Mutations in a nanobody against cytochrome B

The target is cytochrome B from Acinetobacter populi: MMKKAFFTGIMVFNALMISNLSMAADLGEDMSILAKNYQAFNTAATTTDALQALAQMHTASLDAKQSTPMKLMDLPEDDPQIKAYQNAMDRLTTEIDEITDLVKAGKLEDAKQQGKVIEQMKSENHKLFK

Our starting nanobody, numbered sequentially along its chain, is: QVQLQESGGGLVQAGGSLRLSCAASGRTFGIYLMAWFRQTPGKEREFVAAIRLSTGSTLYADSVKGRLTISRGNAKNTVSLQMNVLKPDDTAVYYCAADSDYFRPGYQYWGQGTQVTVSS

Predicted starting complex, target first:
């Protein structure tokens, strides 16, 4: 019951090293953050809102790379399936970066169009690792 | 404490070429994206081109595609803008910009600008 924990004070750093600190770097939480912020990005009307959503997605994708999907938990660290998962998270992070660069260039609508690739990546990763 | 220094501006006839350069100095750790913007008097500054330094991936404004090329320079945190087939509409002050704050809109660092004038 750690909530009462203290974690709210840490939000001051708001680098949002994982809004709840990664003592339990739960892949499910990272995926929830990605999904929520993908929707926020798609509905963002301003560059500021789009970048805020993309920042959350970026952080969650990096944290997800450090996690191990439940399906793969009994595998050794050097197993090809673990590596494939990590590579999939790298591709996701790269796509988030490309979309962010479009937003920084003032190309918000192009960014939303390119962001549709993230939906395909989420579906594909869900099939492979859930 | 990042300083951006542009160079290479000047006067050129329409159809001509010019190459701008920008170097970042100071506390440049974390700069991930560098860009060129341009501004004519009375108008808002407009995006021209950007390059992500780690990958070399580039973006361009539609009005300059095929004529202007951004590239990474030889020195770290240096970019150039090759400007070909210049038109009078390209006349502007060209600003170098660099960003190190992924989570905030806009670019954190700006140069003083270099004038490009394209005569008819």
């Amino acid at each position: 019951m750690m909530k009462k924990a203290f974690f709210t004070g840490i939000m001051v750093f708001n680098a949002l090293m994982i809004s709840n600190l990664s003592m339990a770097a739960d892949l499910g939480e990272d995926m929830s953050i990605l999904a929520k912020n993908y929707q926020a990005f798609n509905t963002a009307a301003t560059t500021t809102d789009a970048l805020q959503a993309l920042a959350q997605m970026h952080t969650a994708s990096l944290d997800a790379k450090q996690s191990t999907p439940m399906k793969l938990m009994d595998l050794p660290e050097d197993d090809p399936q673990i590596k494939a998962y990590q590579n999939a998270m790298d591709r996701l992070t790269t796509e988030i970066d490309e979309i962010t660069d479009l937003v920084k260039a003032g190309k918000l609508e192009d960014a939303k169009q390119q962001g549709k690739v993230i939906e395909q990546m989420k579906s594909e990763n869900h099939k492979l690792f859930k | 404490q990042v300083q951006l220094q542009e160079s290479g501006g000047g006067l050129v006839q329409a159809g001509g070429s010019l190459r701008l350069s920008c170097a970042a100095s100071g506390r440049t750790f974390g700069i991930y994206l560098m860009a060129w913007f341009r501004q004519t008097p009375g108008k808002e500054r407009e995006f021209v081109a950007a390059i992500r330094l780690s990958t070399g991936s580039t973006l361009y404004a539609d009005s300059v595609k095929g004529r202007l090329t951004i590239s990474r320079g030889n020195a770290k945190n240096t970019v150039s803008l090759q400007m070909n087939v210049l038109k009078p509409d390209d006349t502007a002050v060209y600003y170098c910009a660099a960003d190190s704050d992924y989570f905030r809109p806009g670019y954190q660092y700006w140069g003083q600008g270099t004038q490009v004038t394209v005569s008819s």

Every structure and binding effect here is a computed prediction, and nothing has been measured.

1. With D99N, Y102W and P105K in place, the binder is predicted to fall far below the starting design, our first baseline. In that baseline, binder D99 forms a salt bridge with target K104, binder Y102 rests against target H58 and hydrogen-bonds to D97 and T100, and binder P105 touches target L51. The variant has no reliable bound position. Losing the charge pair may contribute, but we cannot separate the three CDR3 mutations.

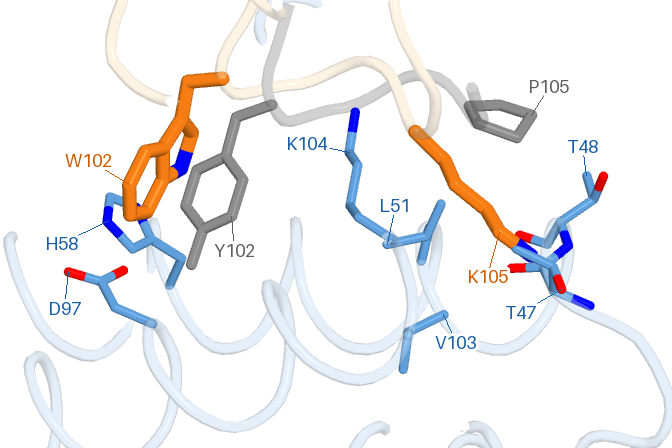
Y102W and P105K are overlaid on the baseline pose near target L51, H58 and D97, with old side chains gray, new ones orange and target residues blue. These views use one predicted model apiece and draw its polar contacts as dashes; a bond that most other predictions lack is treated as absent in the text.

2. Versus the baseline, the Y107Q variant is predicted to be a much weaker binder. The tyrosine, in CDR3, lies against target K104, and with glutamine the model finds no convincing complex. A ring offers a broad face to lysine's hydrocarbon stem, which a flexible amide probably cannot replace.

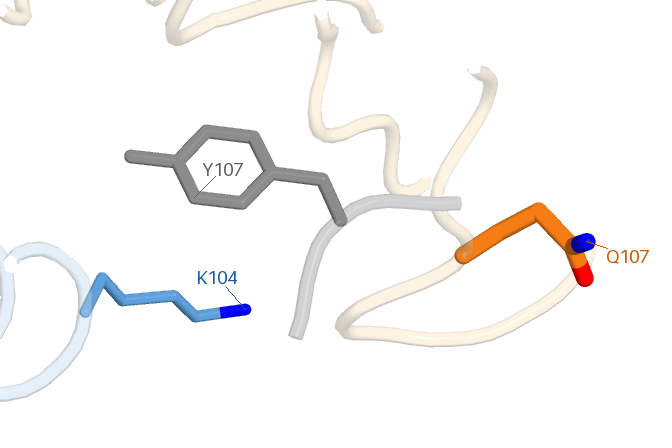
Y107Q is overlaid on the baseline pose beside target K104.

3. For binding to the target, D99K is predicted to be very harmful. It turns the negative partner of target K104 into another positive charge, and the binder's placement becomes uncertain. The likely reason is that repulsion replaces a salt bridge.

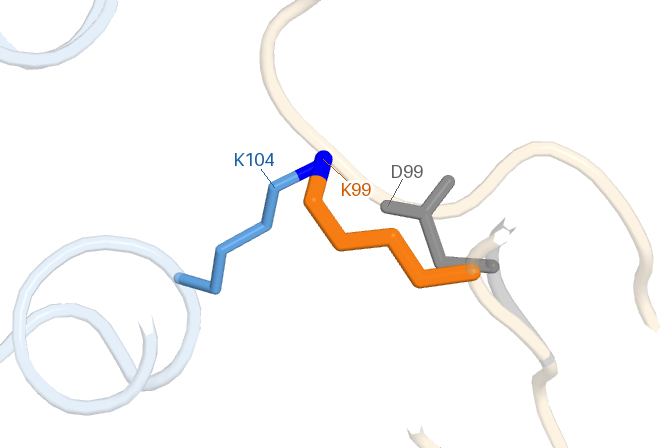
D99K is superimposed on the baseline pose next to target K104.

4. The mutation is R104F, and the computed verdict is that it destabilizes binding. Binder R104, in CDR3, hydrogen-bonds to target K104 through its own backbone. Phenylalanine could in principle keep that bond, yet the variant has no dependable pose, so the contacts do not explain the loss.

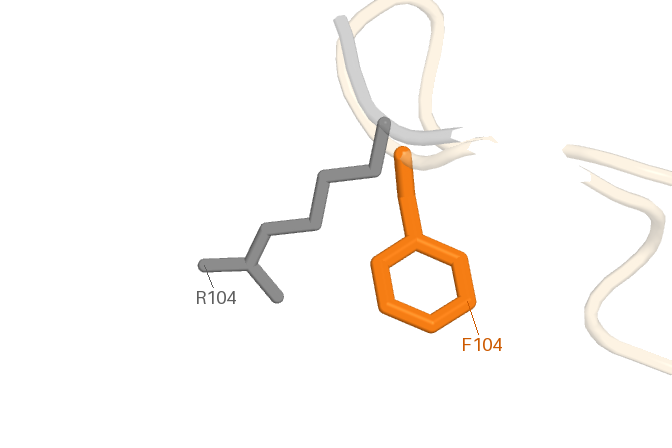
R104F is shown with no target residue close enough to draw.

5. With F103W and Y107F in place, the binder is predicted to outperform the baseline. In CDR3, F103 touches target A55, while the larger tryptophan also reaches target L54 and H58. Binder F107 still lies against target K104, which suggests that this contact needs no hydroxyl. Either mutation could supply the gain, and we carry both into the new baseline.

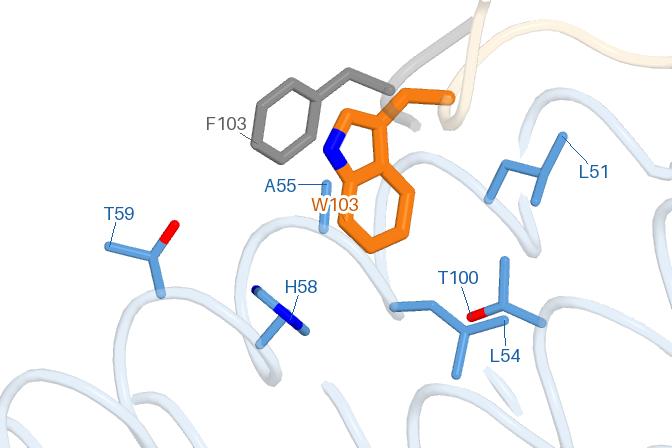
F103W is shown among target L51, L54, A55, H58, T59 and T100.

6. Versus this baseline, the R104N variant is expected to bind far more weakly. Arginine makes its backbone hydrogen bond to target K104, whereas asparagine leaves no well-defined complex. Arginine's length or charge may support the loop, although no side-chain contact with the target accounts for this.

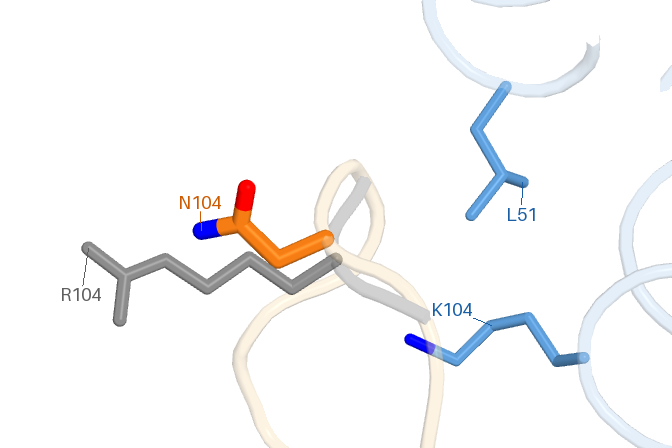
R104N appears with target L51 and K104.

7. For predicted binding, R52K is severely harmful. Binder R52, in CDR2, leans on target D97 and forms a salt bridge with target D101. Lysine keeps the positive charge, but the model can no longer place the binder reliably. These neighboring acids probably suit arginine's longer reach and its flat guanidinium group, which donates hydrogen bonds in several directions.

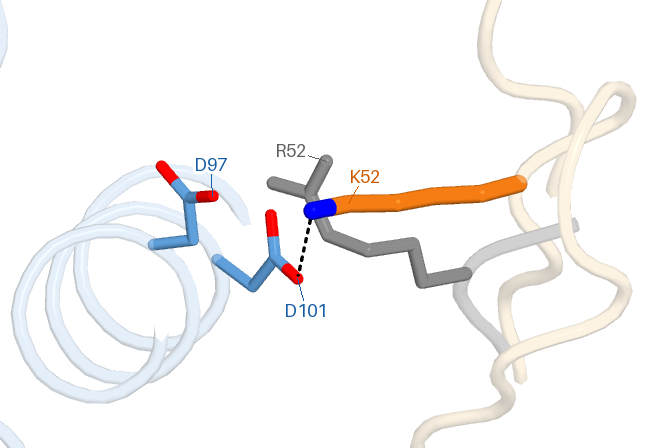
R52K appears with target D97 and D101.

8. The mutations are L33F, D99E and G106L, and the computed verdict is strongly destabilizing for binding. In the baseline, L33 in CDR1 touches target D101, while binder D99 and the backbone of G106 both hold target K104. The variant yields no trustworthy pose. All three side chains grow, so crowding around that lysine is plausible, but we cannot blame any one of them.

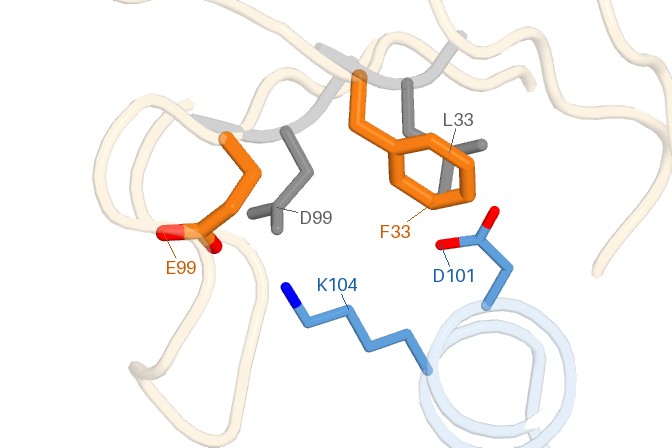
L33F and D99E are shown with target D101 and K104.

9. With L33P and Y102T in place, the modelled binder greatly underperforms the baseline. Beforehand, binder L33 meets target D101, and binder Y102 hydrogen-bonds to target D97 and touches T100. Afterward, no clear binding arrangement emerges. Proline lacks a backbone amide hydrogen and may distort the end of CDR1, though this step does not isolate it.

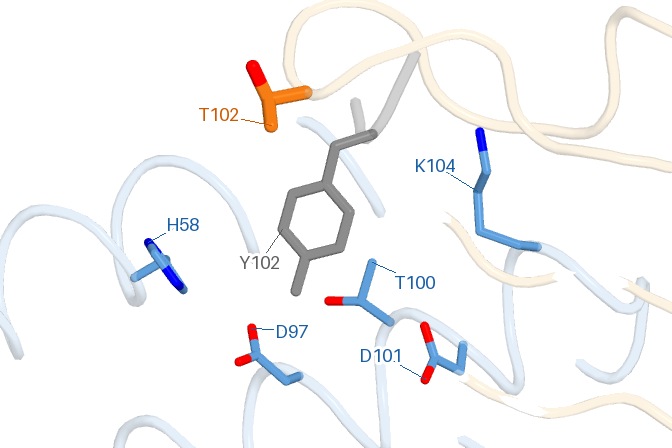
Y102T is overlaid on the baseline pose near target H58, D97 and T100.

10. Versus the baseline, the R104D variant is predicted to be by far the weaker binder. We go from a backbone hydrogen bond with target K104 to an unresolved complex. Since neutral asparagine also fares badly, charge reversal is unlikely to be the whole story. Short polar side chains may simply suit this part of the loop poorly.

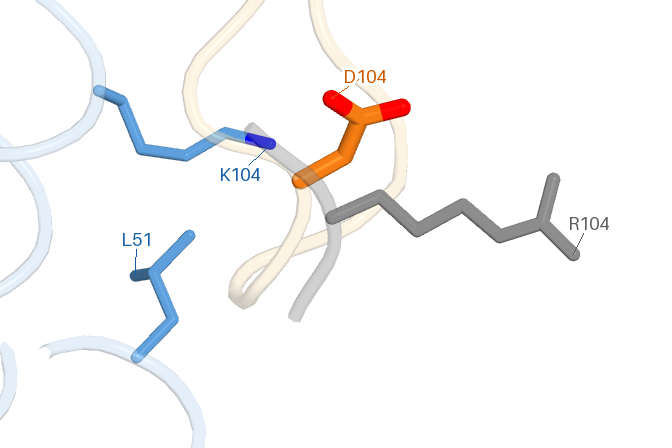
R104D is superimposed on the baseline pose with target L51 and K104.

11. For binding to the target, F29D is predicted to be beneficial. Neither residue at this CDR1 position makes a lasting contact with the target, so the interface offers no explanation. An indirect effect on loop shape or overall charge is possible. F29D joins the baseline.

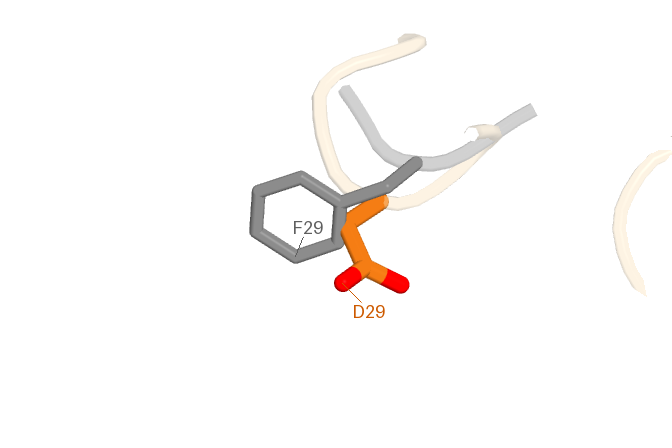
F29D is shown with no target residue near enough to include.

12. The mutations are G106I and F107Y, and the computed verdict is a large loss of binding. The backbone of binder G106 and the ring of F107 both engage target K104, and the variant has no settled pose. The starting design accommodates Y107, so suspicion falls on the bulky, branched isoleucine, although it is not tested alone.

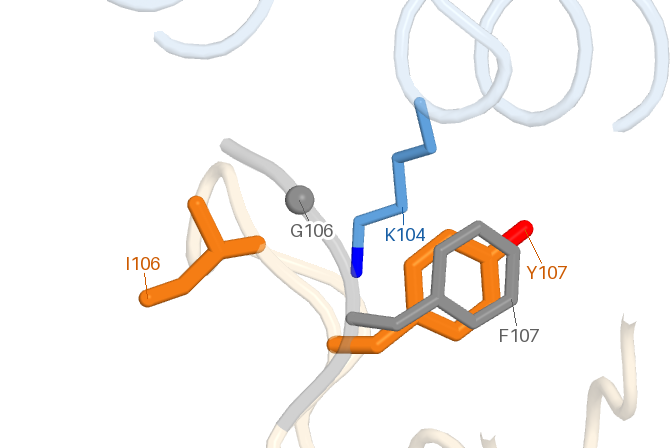
G106I and F107Y are shown beside target K104.

13. With R104N in place, now alongside D29, the binder is predicted to fall far short of the baseline. As in step 6, a complex with a backbone bond to target K104 gives way to an uncertain placement. The change in CDR1 apparently does not make asparagine acceptable here.

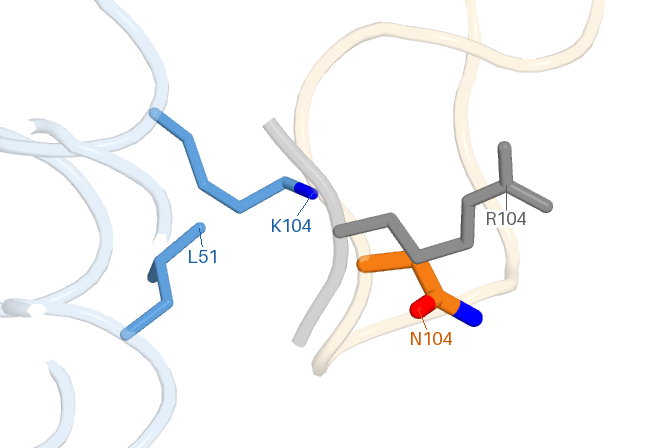
R104N is drawn near target L51 and K104.

14. Versus the baseline, the P105H variant is expected to be a much weaker binder. The CDR3 proline nestles against T47, T48 and L51 on a target helix, while histidine gives no credible bound structure. Proline's compact ring probably both fits this surface and restrains the loop, which a larger, more polar residue would struggle to do.

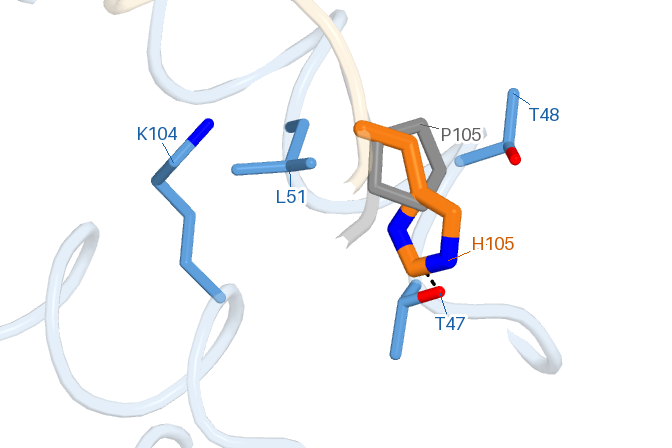
P105H is shown with target T47, T48, L51 and K104.

15. For predicted binding, W103V is beneficial. Tryptophan covers target L54, A55, H58 and T100, whereas valine touches target Q52 instead. Broader contact is therefore not always favored. The small, branched side chain may let CDR3 settle more comfortably, but the contacts alone do not explain the gain. We carry V103 forward.

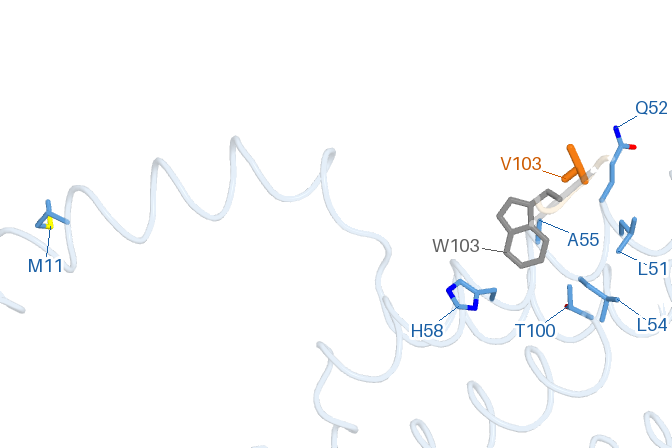
W103V is shown among target Q52, L54, A55, H58 and T100.

16. The mutations are L59V, Y102T and G106D, and the computed verdict is stabilizing for binding. In CDR2, L59 touches target D101 and L102, and valine adds target A105 and K107. The binder's Y60 backbone hydrogen bond and D62 salt bridge to target K107, both present at the start, return, while binder F47 loses contact with that lysine. Perhaps the shorter valine lets this edge sit closer. Binder residue 102 only grazes the target before and after, and D106 keeps glycine's backbone bond to target K104 while placing a negative charge nearby. All three enter the baseline, with their separate contributions unknown.

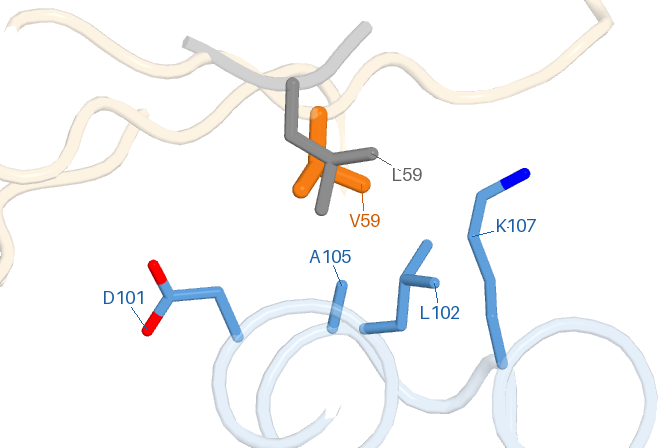
L59V is shown with target D101, L102, A105 and K107.

17. With L33F in place, the binder is predicted to underperform the baseline. Like leucine, phenylalanine touches target D101 and K104. However, binder D99 and F107 lose their packing against that lysine, even as binder P105 gains contact with target L51. The larger ring probably disturbs the fit around the lysine, and L33 stays.

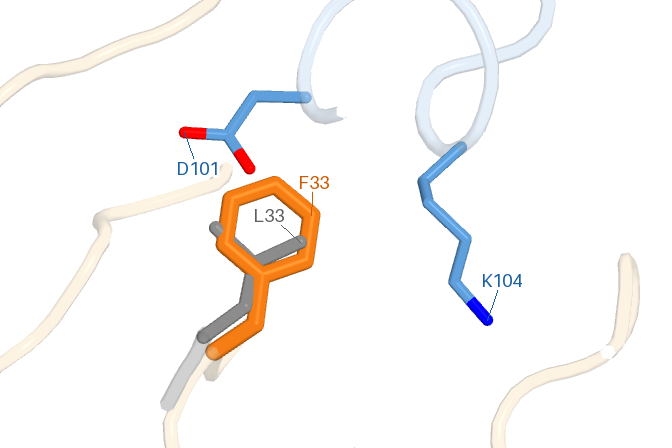
L33F is shown beside target D101 and K104.

The best design overall comes from step 16 and is predicted to bind far better than the start. It carries F29D, L59V, Y102T, F103V, G106D and Y107F, and its sequence is: QVQLQESGGGLVQAGGSLRLSCAASGRTDGIYLMAWFRQTPGKEREFVAAIRLSTGSTVYADSVKGRLTISRGNAKNTVSLQMNVLKPDDTAVYYCAADSDTVRPDFQYWGQGTQVTVSS

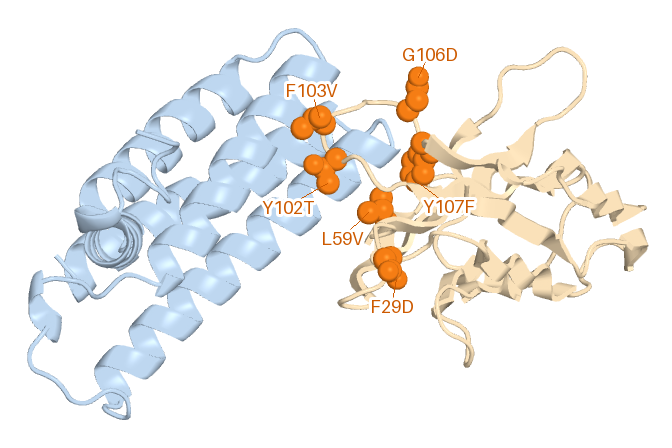
The final complex shows the target in pale blue and the binder in pale orange, with side chains that differ from the start as orange spheres.

So what does this target want from a binder? Above all, the predictions favor a close fit around target K104. The binder supplies an aspartate at 99, an aromatic ring at 107, a leucine at 33, and backbone hydrogen bonds from positions 101, 104 and 106. Next to that lysine, target D97 and D101 favor arginine at binder position 52.

At one edge, binder V59, the Y60 backbone and D62 engage target K107, while binder F47 rests on target A105. At the other, the predictions favor compact nonpolar residues, with binder V103 against target Q52 and binder P105 against target T47. They also favor the binder's R104 and D29, for reasons the contacts leave open, and accept T102 and D106 in combination with V59.

In the binder, the predictions argue against reversing the charge at 99, removing the ring at 107, using lysine at 52, or putting larger rings at 33 and 105. Every replacement tried for R104 lowers predicted binding. Bulky hydrophobic residues at 106 and proline at 33 are also suspect, although we see them only alongside other mutations.